Interviewer: An arginine projects from a helix of our target, next to a sheet bearing hydrophobic side chains. The target is a DUF4258 domain-containing protein from Candidatus Giovannonibacteria, and the binder is a nanobody.

The target sequence: MDYELTRHAKERMTERRISEKLLESAILHPNKLLYDEKDKIMFKKLYAGDKRLLIVVAERAKNNLKIITIIDTSKPEEYL

The starting nanobody: EVQLVESGGGLVQAGGSLRLSCVASGIDISKNVLAWYRQPPGNERDWVATILGGDLSYADSVKGRFTVSRDNAKNTLYLQMNSLEPEDTATYYCWDYNVPIWGQGTLVTVSS

A model of the two together, with the target as the first chain:
Amino acid sequence: MDYELTRHAKERMTERRISEKLLESAILHPNKLLYDEKDKIMFKKLYAGDKRLLIVVAERAKNNLKIITIIDTSKPEEYL
Amino acid sequence: EVQLVESGGGLVQAGGSLRLSCVASGIDISKNVLAWYRQPPGNERDWVATILGGDLSYADSVKGRFTVSRDNAKNTLYLQMNSLEPEDTATYYCWDYNVPIWGQGTLVTVSS
């Protein structure tokens, strides 16, 4: 699935030092995936030895995925 | 039954402020990814803001003017809107990514 980053999502990834490789891993191999019937989707990926959780908030478009924002937390048990 | 109910919309002059509320029932929203979206007349729903814990995100168009917050004791999500502009006119919706579920919306009209 192709994806594009919003300006906000790019800035957030830089601020939180999240690589595109990790983002792609979350999209392709999430630990958890939640979505509505239309276009809203959330990917959750454990990383850093399962000590951190990346949450990717996105919208599905025709042929790709628009990344709205990311959330990075050290409390995976609370938020997975 | 799970519900999100928005309130606080209304008519306000440009430069004014409003505070929107989204009260959740039937679910505990404290650990969920919550968002505000808005739908201007004749347009699609646009993302406004997202909150999880202390992590807040805003669309560029509202950054610095709008603040999202949550009161876990009241199971309520808020949107404080300051320095309102006519372009902020829309129906505002509360969204919970985890359920998932939408609220029914509250209309905000900003007059010049």

How do they meet?

Designer: Every structure and binding outcome here comes from computation, not from experiment. I number each chain sequentially, without an antibody scheme. The binder's V33, L52 and Y97 cover the target's M42, I55, V57 and I71, while CDR2 also reaches that arginine, R12.

Interviewer: Does Y58G, in CDR2, hurt predicted binding?

Designer: No, it is predicted to help greatly, and this mutant becomes the current lead. Tyrosine and glycine both only graze the target's H8. The binder's W47 gains contact with the target's T69, while its S57 loses packing on T69 and a hydrogen bond to R12. Glycine may let the backbone settle differently, but the contacts don't explain so large a gain.

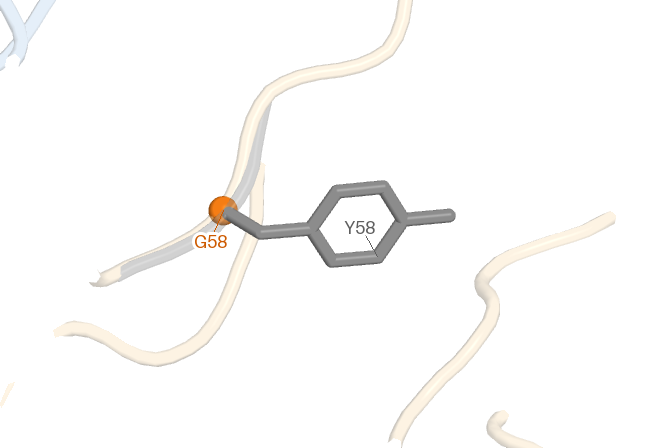
Y58G, with the old side chain gray and the new orange; target residues, blue in other close-ups, are too distant to draw. Here and below, any dashes link polar atoms that lie close in one sampled model; a bond that most other predictions lack is treated as absent in the text.

Interviewer: Does K31N, in CDR1, reduce modelled binding to the target?

Designer: Yes, the model says it does. Lysine lies against the target's E78 and Y79, whereas asparagine keeps only Y79. A long, positive side chain probably suits the acidic E78 better.

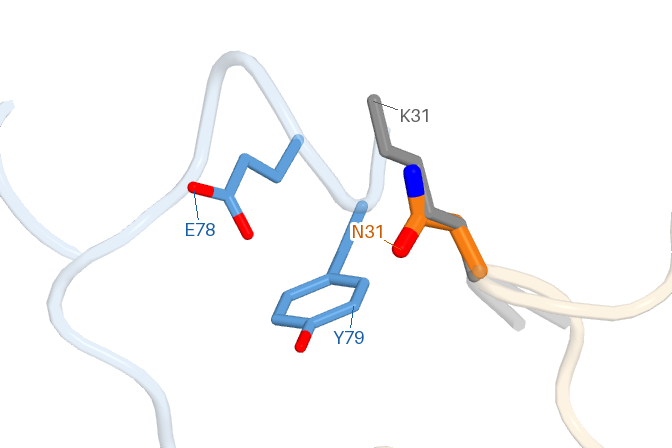
K31N with the target's E78 and Y79.

Interviewer: If we introduce S57T in CDR2, should we expect improvement?

Designer: No, expect a decline. Serine rests against the target's H8 and R12 and hydrogen-bonds to T69. Threonine instead bonds to H8 and packs against T69. The binder's V33 also leaves the target's I71, and its Y37 and L56 lose hydrogen bonds to the target's E59 and R12. The extra methyl may nudge the whole interface.

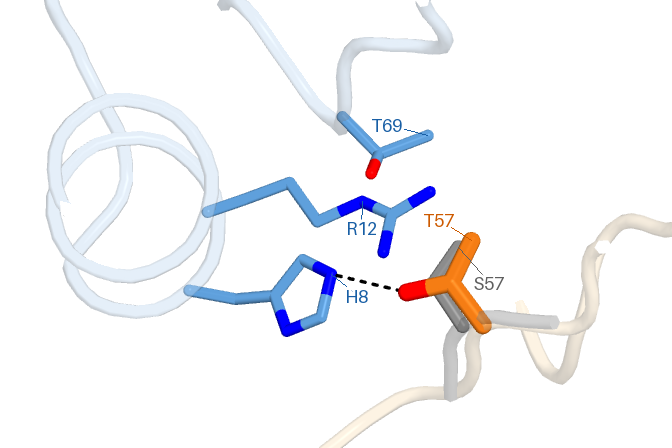
S57T with the target's H8, R12 and T69.

Interviewer: Is the CDR3 mutant N98M predicted to bind more strongly?

Designer: No, it is predicted to bind far more weakly. Asparagine just brushes the target's L34, M42 and K44. With methionine, the binder cannot be placed reliably, so crowding by the longer side chain is only a guess.

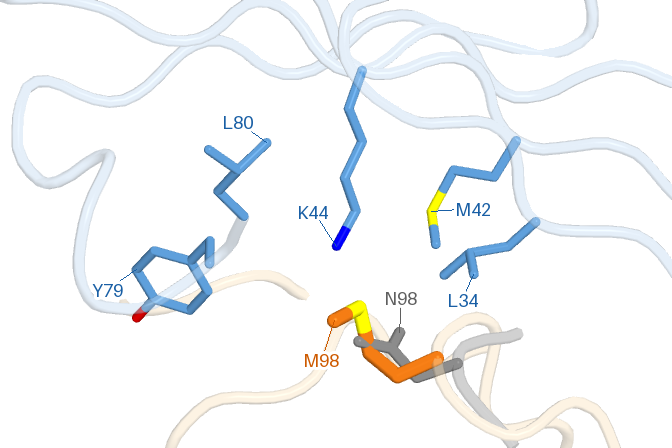
N98M with the target's L34, M42, K44, Y79 and L80.

Interviewer: Does K31V hurt predicted binding?

Designer: Yes, the prediction worsens. Valine keeps the target's Y79 but loses E78, just as asparagine does. A polar and a hydrophobic replacement share that loss, suggesting that lysine's reach or charge matters.

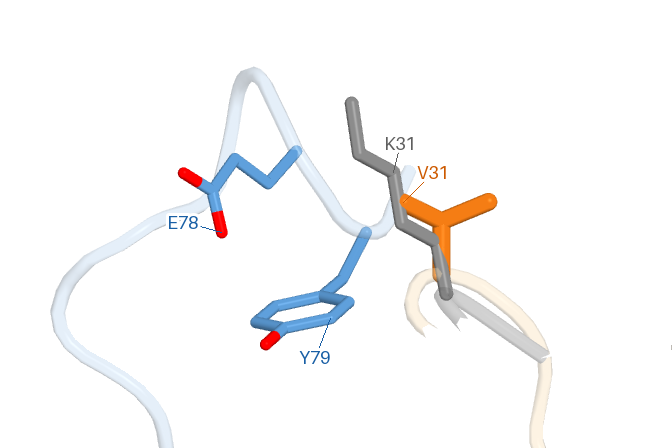
K31V with the target's E78 and Y79.

Interviewer: Does D55S, in CDR2, reduce computed binding?

Designer: Yes, computed binding falls sharply. Aspartate forms salt bridges with the target's R12 and R16 and leans on I71. The serine mutant has no dependable pose, plausibly because a small neutral group cannot balance those arginines.

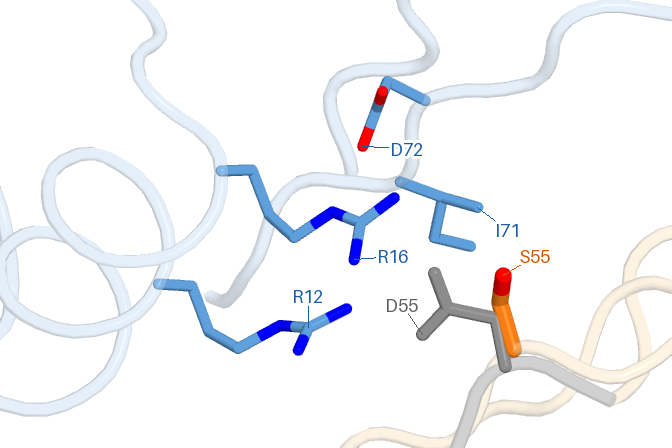
D55S with the target's R12, R16, I71 and D72.

Interviewer: With P100E in CDR3, should we expect a better binder?

Designer: No, expect a steep decline. Proline sits against the target's D36, and with glutamate the binder's placement becomes uncertain. Repulsion between the two acids is a reasonable inference.

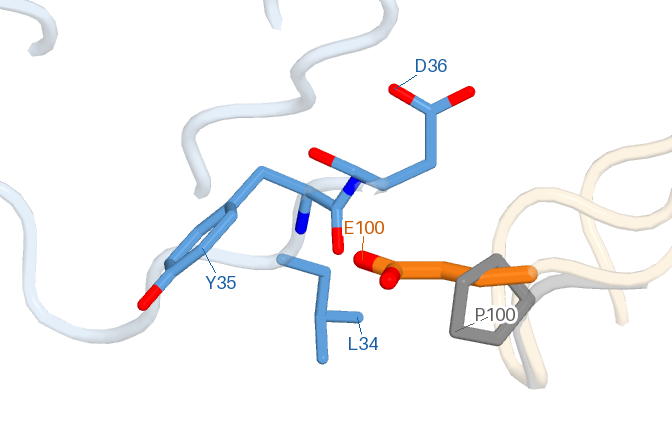
P100E laid onto the earlier design's pose, with the target's L34, Y35 and D36.

Interviewer: Is Y97R/P100R, both in CDR3, predicted to bind more strongly?

Designer: No, much more weakly by this prediction. Tyrosine covers the target's M42 and V57, and proline meets D36, but the mutant finds no trustworthy arrangement. Burying a charge on that hydrophobic patch could be costly, though neither edit is isolated.

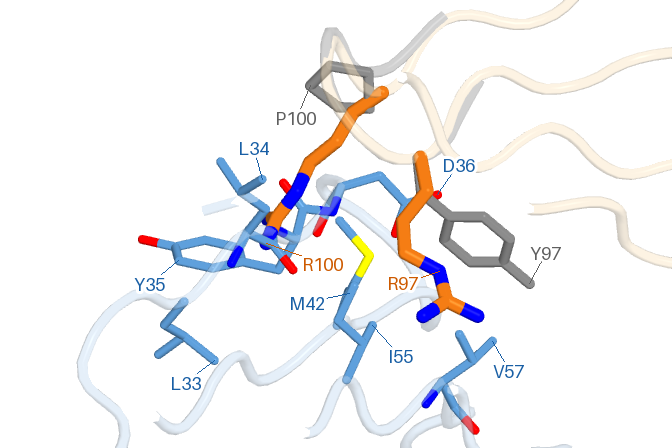
Y97R/P100R laid onto the earlier design's pose, with target residues including L34, D36, M42 and V57.

Interviewer: Does D55W/Y97W hurt modelled binding?

Designer: Yes, it hurts badly in the model, and no reliable complex emerges. Tryptophan at 55 removes the charge that pairs with the target's R12 and R16, while at 97 it puts a larger ring where tyrosine meets M42 and V57. Given D55S, losing the acid could suffice, so Y97W remains unjudged.

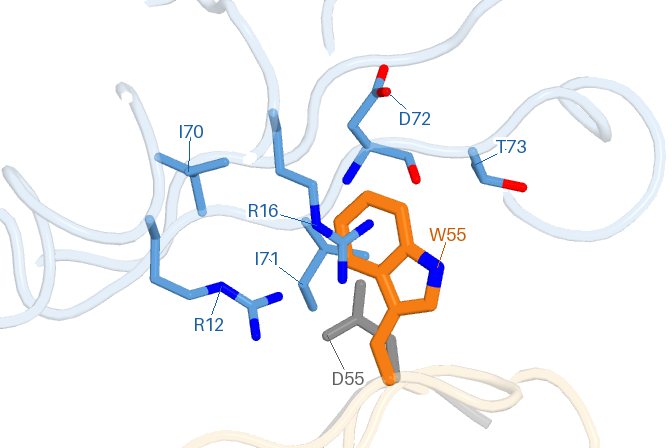
D55W laid onto the earlier design's pose, with target residues including R12, R16 and I71.

Interviewer: Does L52Y/G58T, both in CDR2, reduce predicted binding?

Designer: Yes, a reduction is predicted, and the binder docks differently. Leucine lies on the target's I71 and Y79, whereas tyrosine meets its L28 and hydrogen-bonds to the backbone of M1. Position 58 goes from grazing the target's H8 to no lasting contact. Added bulk at either position might disfavor the original fit.

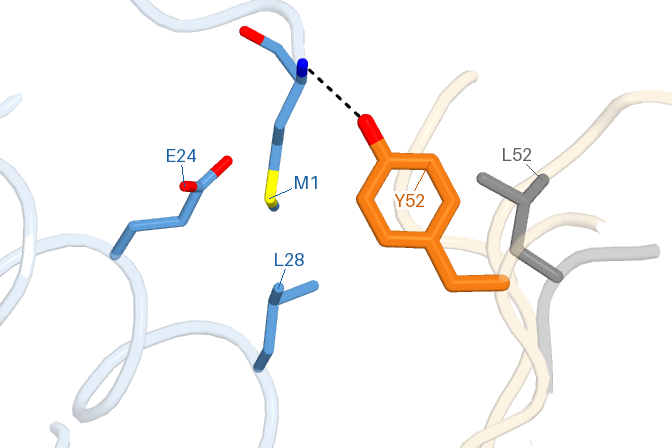
L52Y, with the old binder laid onto the new pose, beside the target's M1, E24 and L28.

Interviewer: If we introduce D55N, should the binder improve?

Designer: No, expect a large decline. Asparagine keeps contact with the target's I71 but loses the salt bridges to R12 and R16. The binder's V33 also leaves I71, and its L56 loses the backbone hydrogen bond to R12. Asparagine is nearly aspartate's shape, so this points to charge as what matters.

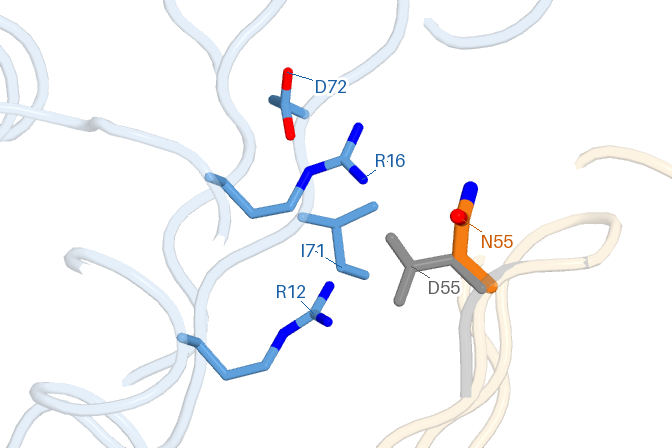
D55N with the target's R12, R16, I71 and D72.

Interviewer: Is S57A predicted to bind more strongly?

Designer: No, far weaker binding is predicted. Alanine touches the target's T69 but lacks serine's hydrogen bond to it and its contacts with H8 and R12. Threonine loses that bond too, so the site seems to want a hydroxyl on an unbranched side chain.

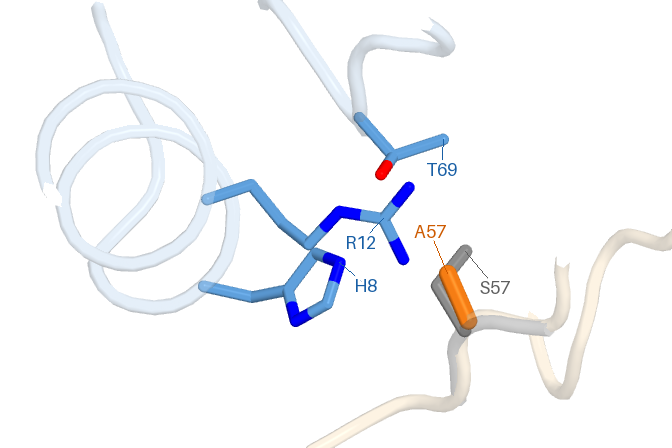
S57A with the target's H8, R12 and T69.

Interviewer: Does N98D hurt computed binding?

Designer: No, it is computed to help, and it joins Y58G in the current lead. Where asparagine only skims the target's L34, M42 and K44, aspartate forms a salt bridge with K44. The binder's W102 also gains a hydrogen bond to the target's D36, while its P100 loses packing there. Unlike methionine, aspartate adds a complementary charge without bulk, which likely explains the gain.

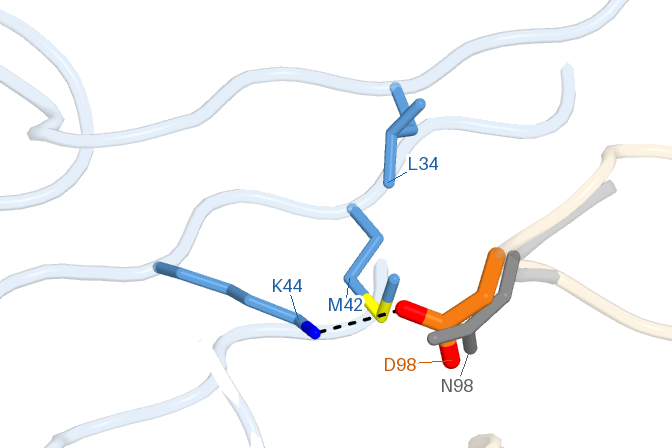
N98D with the target's L34, M42 and K44.

Interviewer: Does L52I/D55E reduce modelled binding?

Designer: Yes, modelled binding drops a long way. Yet isoleucine keeps the target's I71 and Y79 and adds I55, and glutamate keeps the arginine salt bridges. Elsewhere, the binder's S57 rearranges its contacts, its D98 picks up the target's L34, and its L56 and W102 lose their hydrogen bonds. These mixed changes don't clearly explain the drop, and either edit could be responsible.

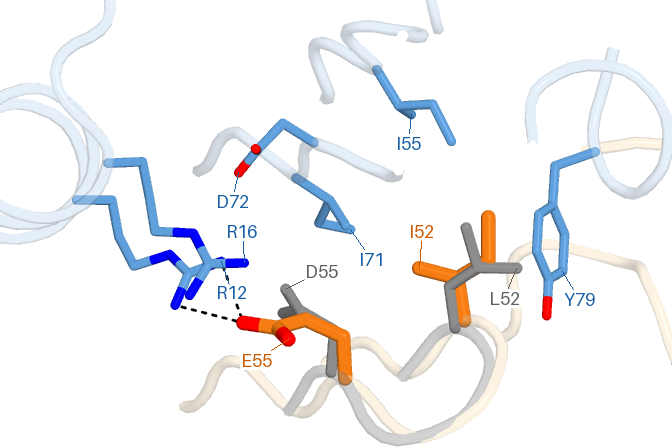
L52I/D55E with target residues including R12, R16, I55, I71 and Y79.

Interviewer: With D28T/P100L, in CDR1 and CDR3, should we expect improvement?

Designer: Yes, improvement is expected, and both edits enter the current lead. Proline by now only brushes the target's Y35 and D36, whereas leucine nestles against L34 and Y35, although the binder's W102 loses its bond to D36. Position 28 has no persistent contact before or after. Hydrophobic packing is an appealing explanation, but the two edits' effects cannot be separated.

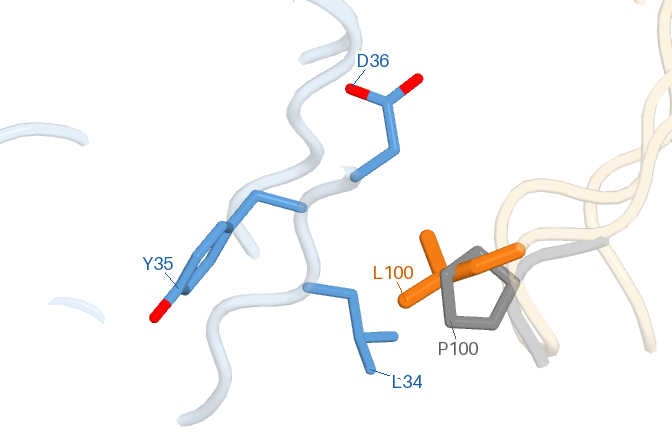
P100L with the target's L34, Y35 and D36.

Interviewer: Is the CDR2 mutant L56I predicted to bind more strongly?

Designer: No, predicted binding is comparable, so leucine stays. Its backbone hydrogen bond to the target's R12 gives way to a glancing contact with isoleucine. That suggests losing this bond alone does not account for the earlier declines.

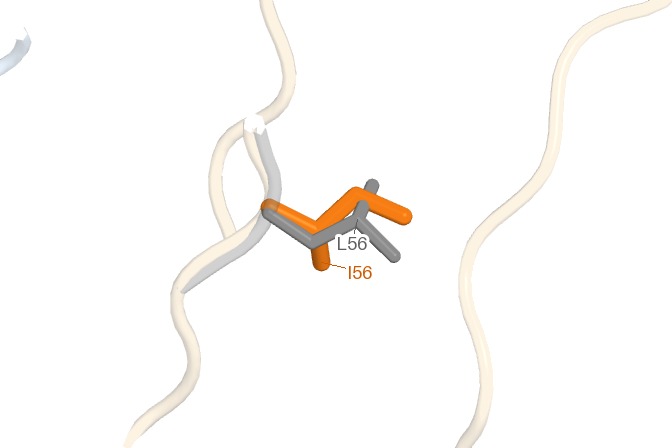
L56I, with no target residue near enough to draw.

Interviewer: Which design is best overall?

Designer: Y58G/N98D/D28T/P100L, which is predicted to be far better than the start and has a confidently modelled interface.

Its sequence: EVQLVESGGGLVQAGGSLRLSCVASGITISKNVLAWYRQPPGNERDWVATILGGDLSGADSVKGRFTVSRDNAKNTLYLQMNSLEPEDTATYYCWDYDVLIWGQGTLVTVSS

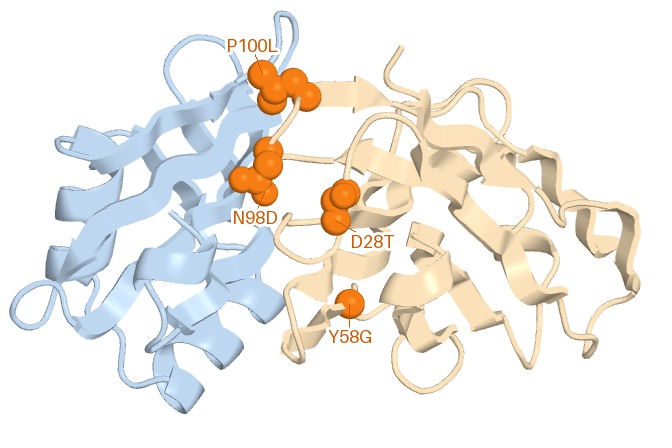
The whole final complex, with the target pale blue, the binder pale orange and side chains that differ from the start as orange spheres.

Interviewer: What does this target want from a binder?

Designer: The predictions favor aspartates facing its positive residues: binder position 55 against the target's R12 and R16, and 98 against K44. They favor serine at 57 bonding to the target's T69, glycine at 58, and lysine at 31 near the target's E78 and Y79. The binder's V33, W47, L52 and Y97 cover the hydrophobic sheet, and leucine at 100, favored together with threonine at 28, extends that cover.

They disfavor neutralizing 55, branching 57 or removing its hydroxyl, shortening 31, and placing methionine at 98 or glutamate at 100. Paired arginines at 97 and 100 also fare poorly, and even a conservative pair like L52I/D55E can lower predicted binding while keeping the salt bridges.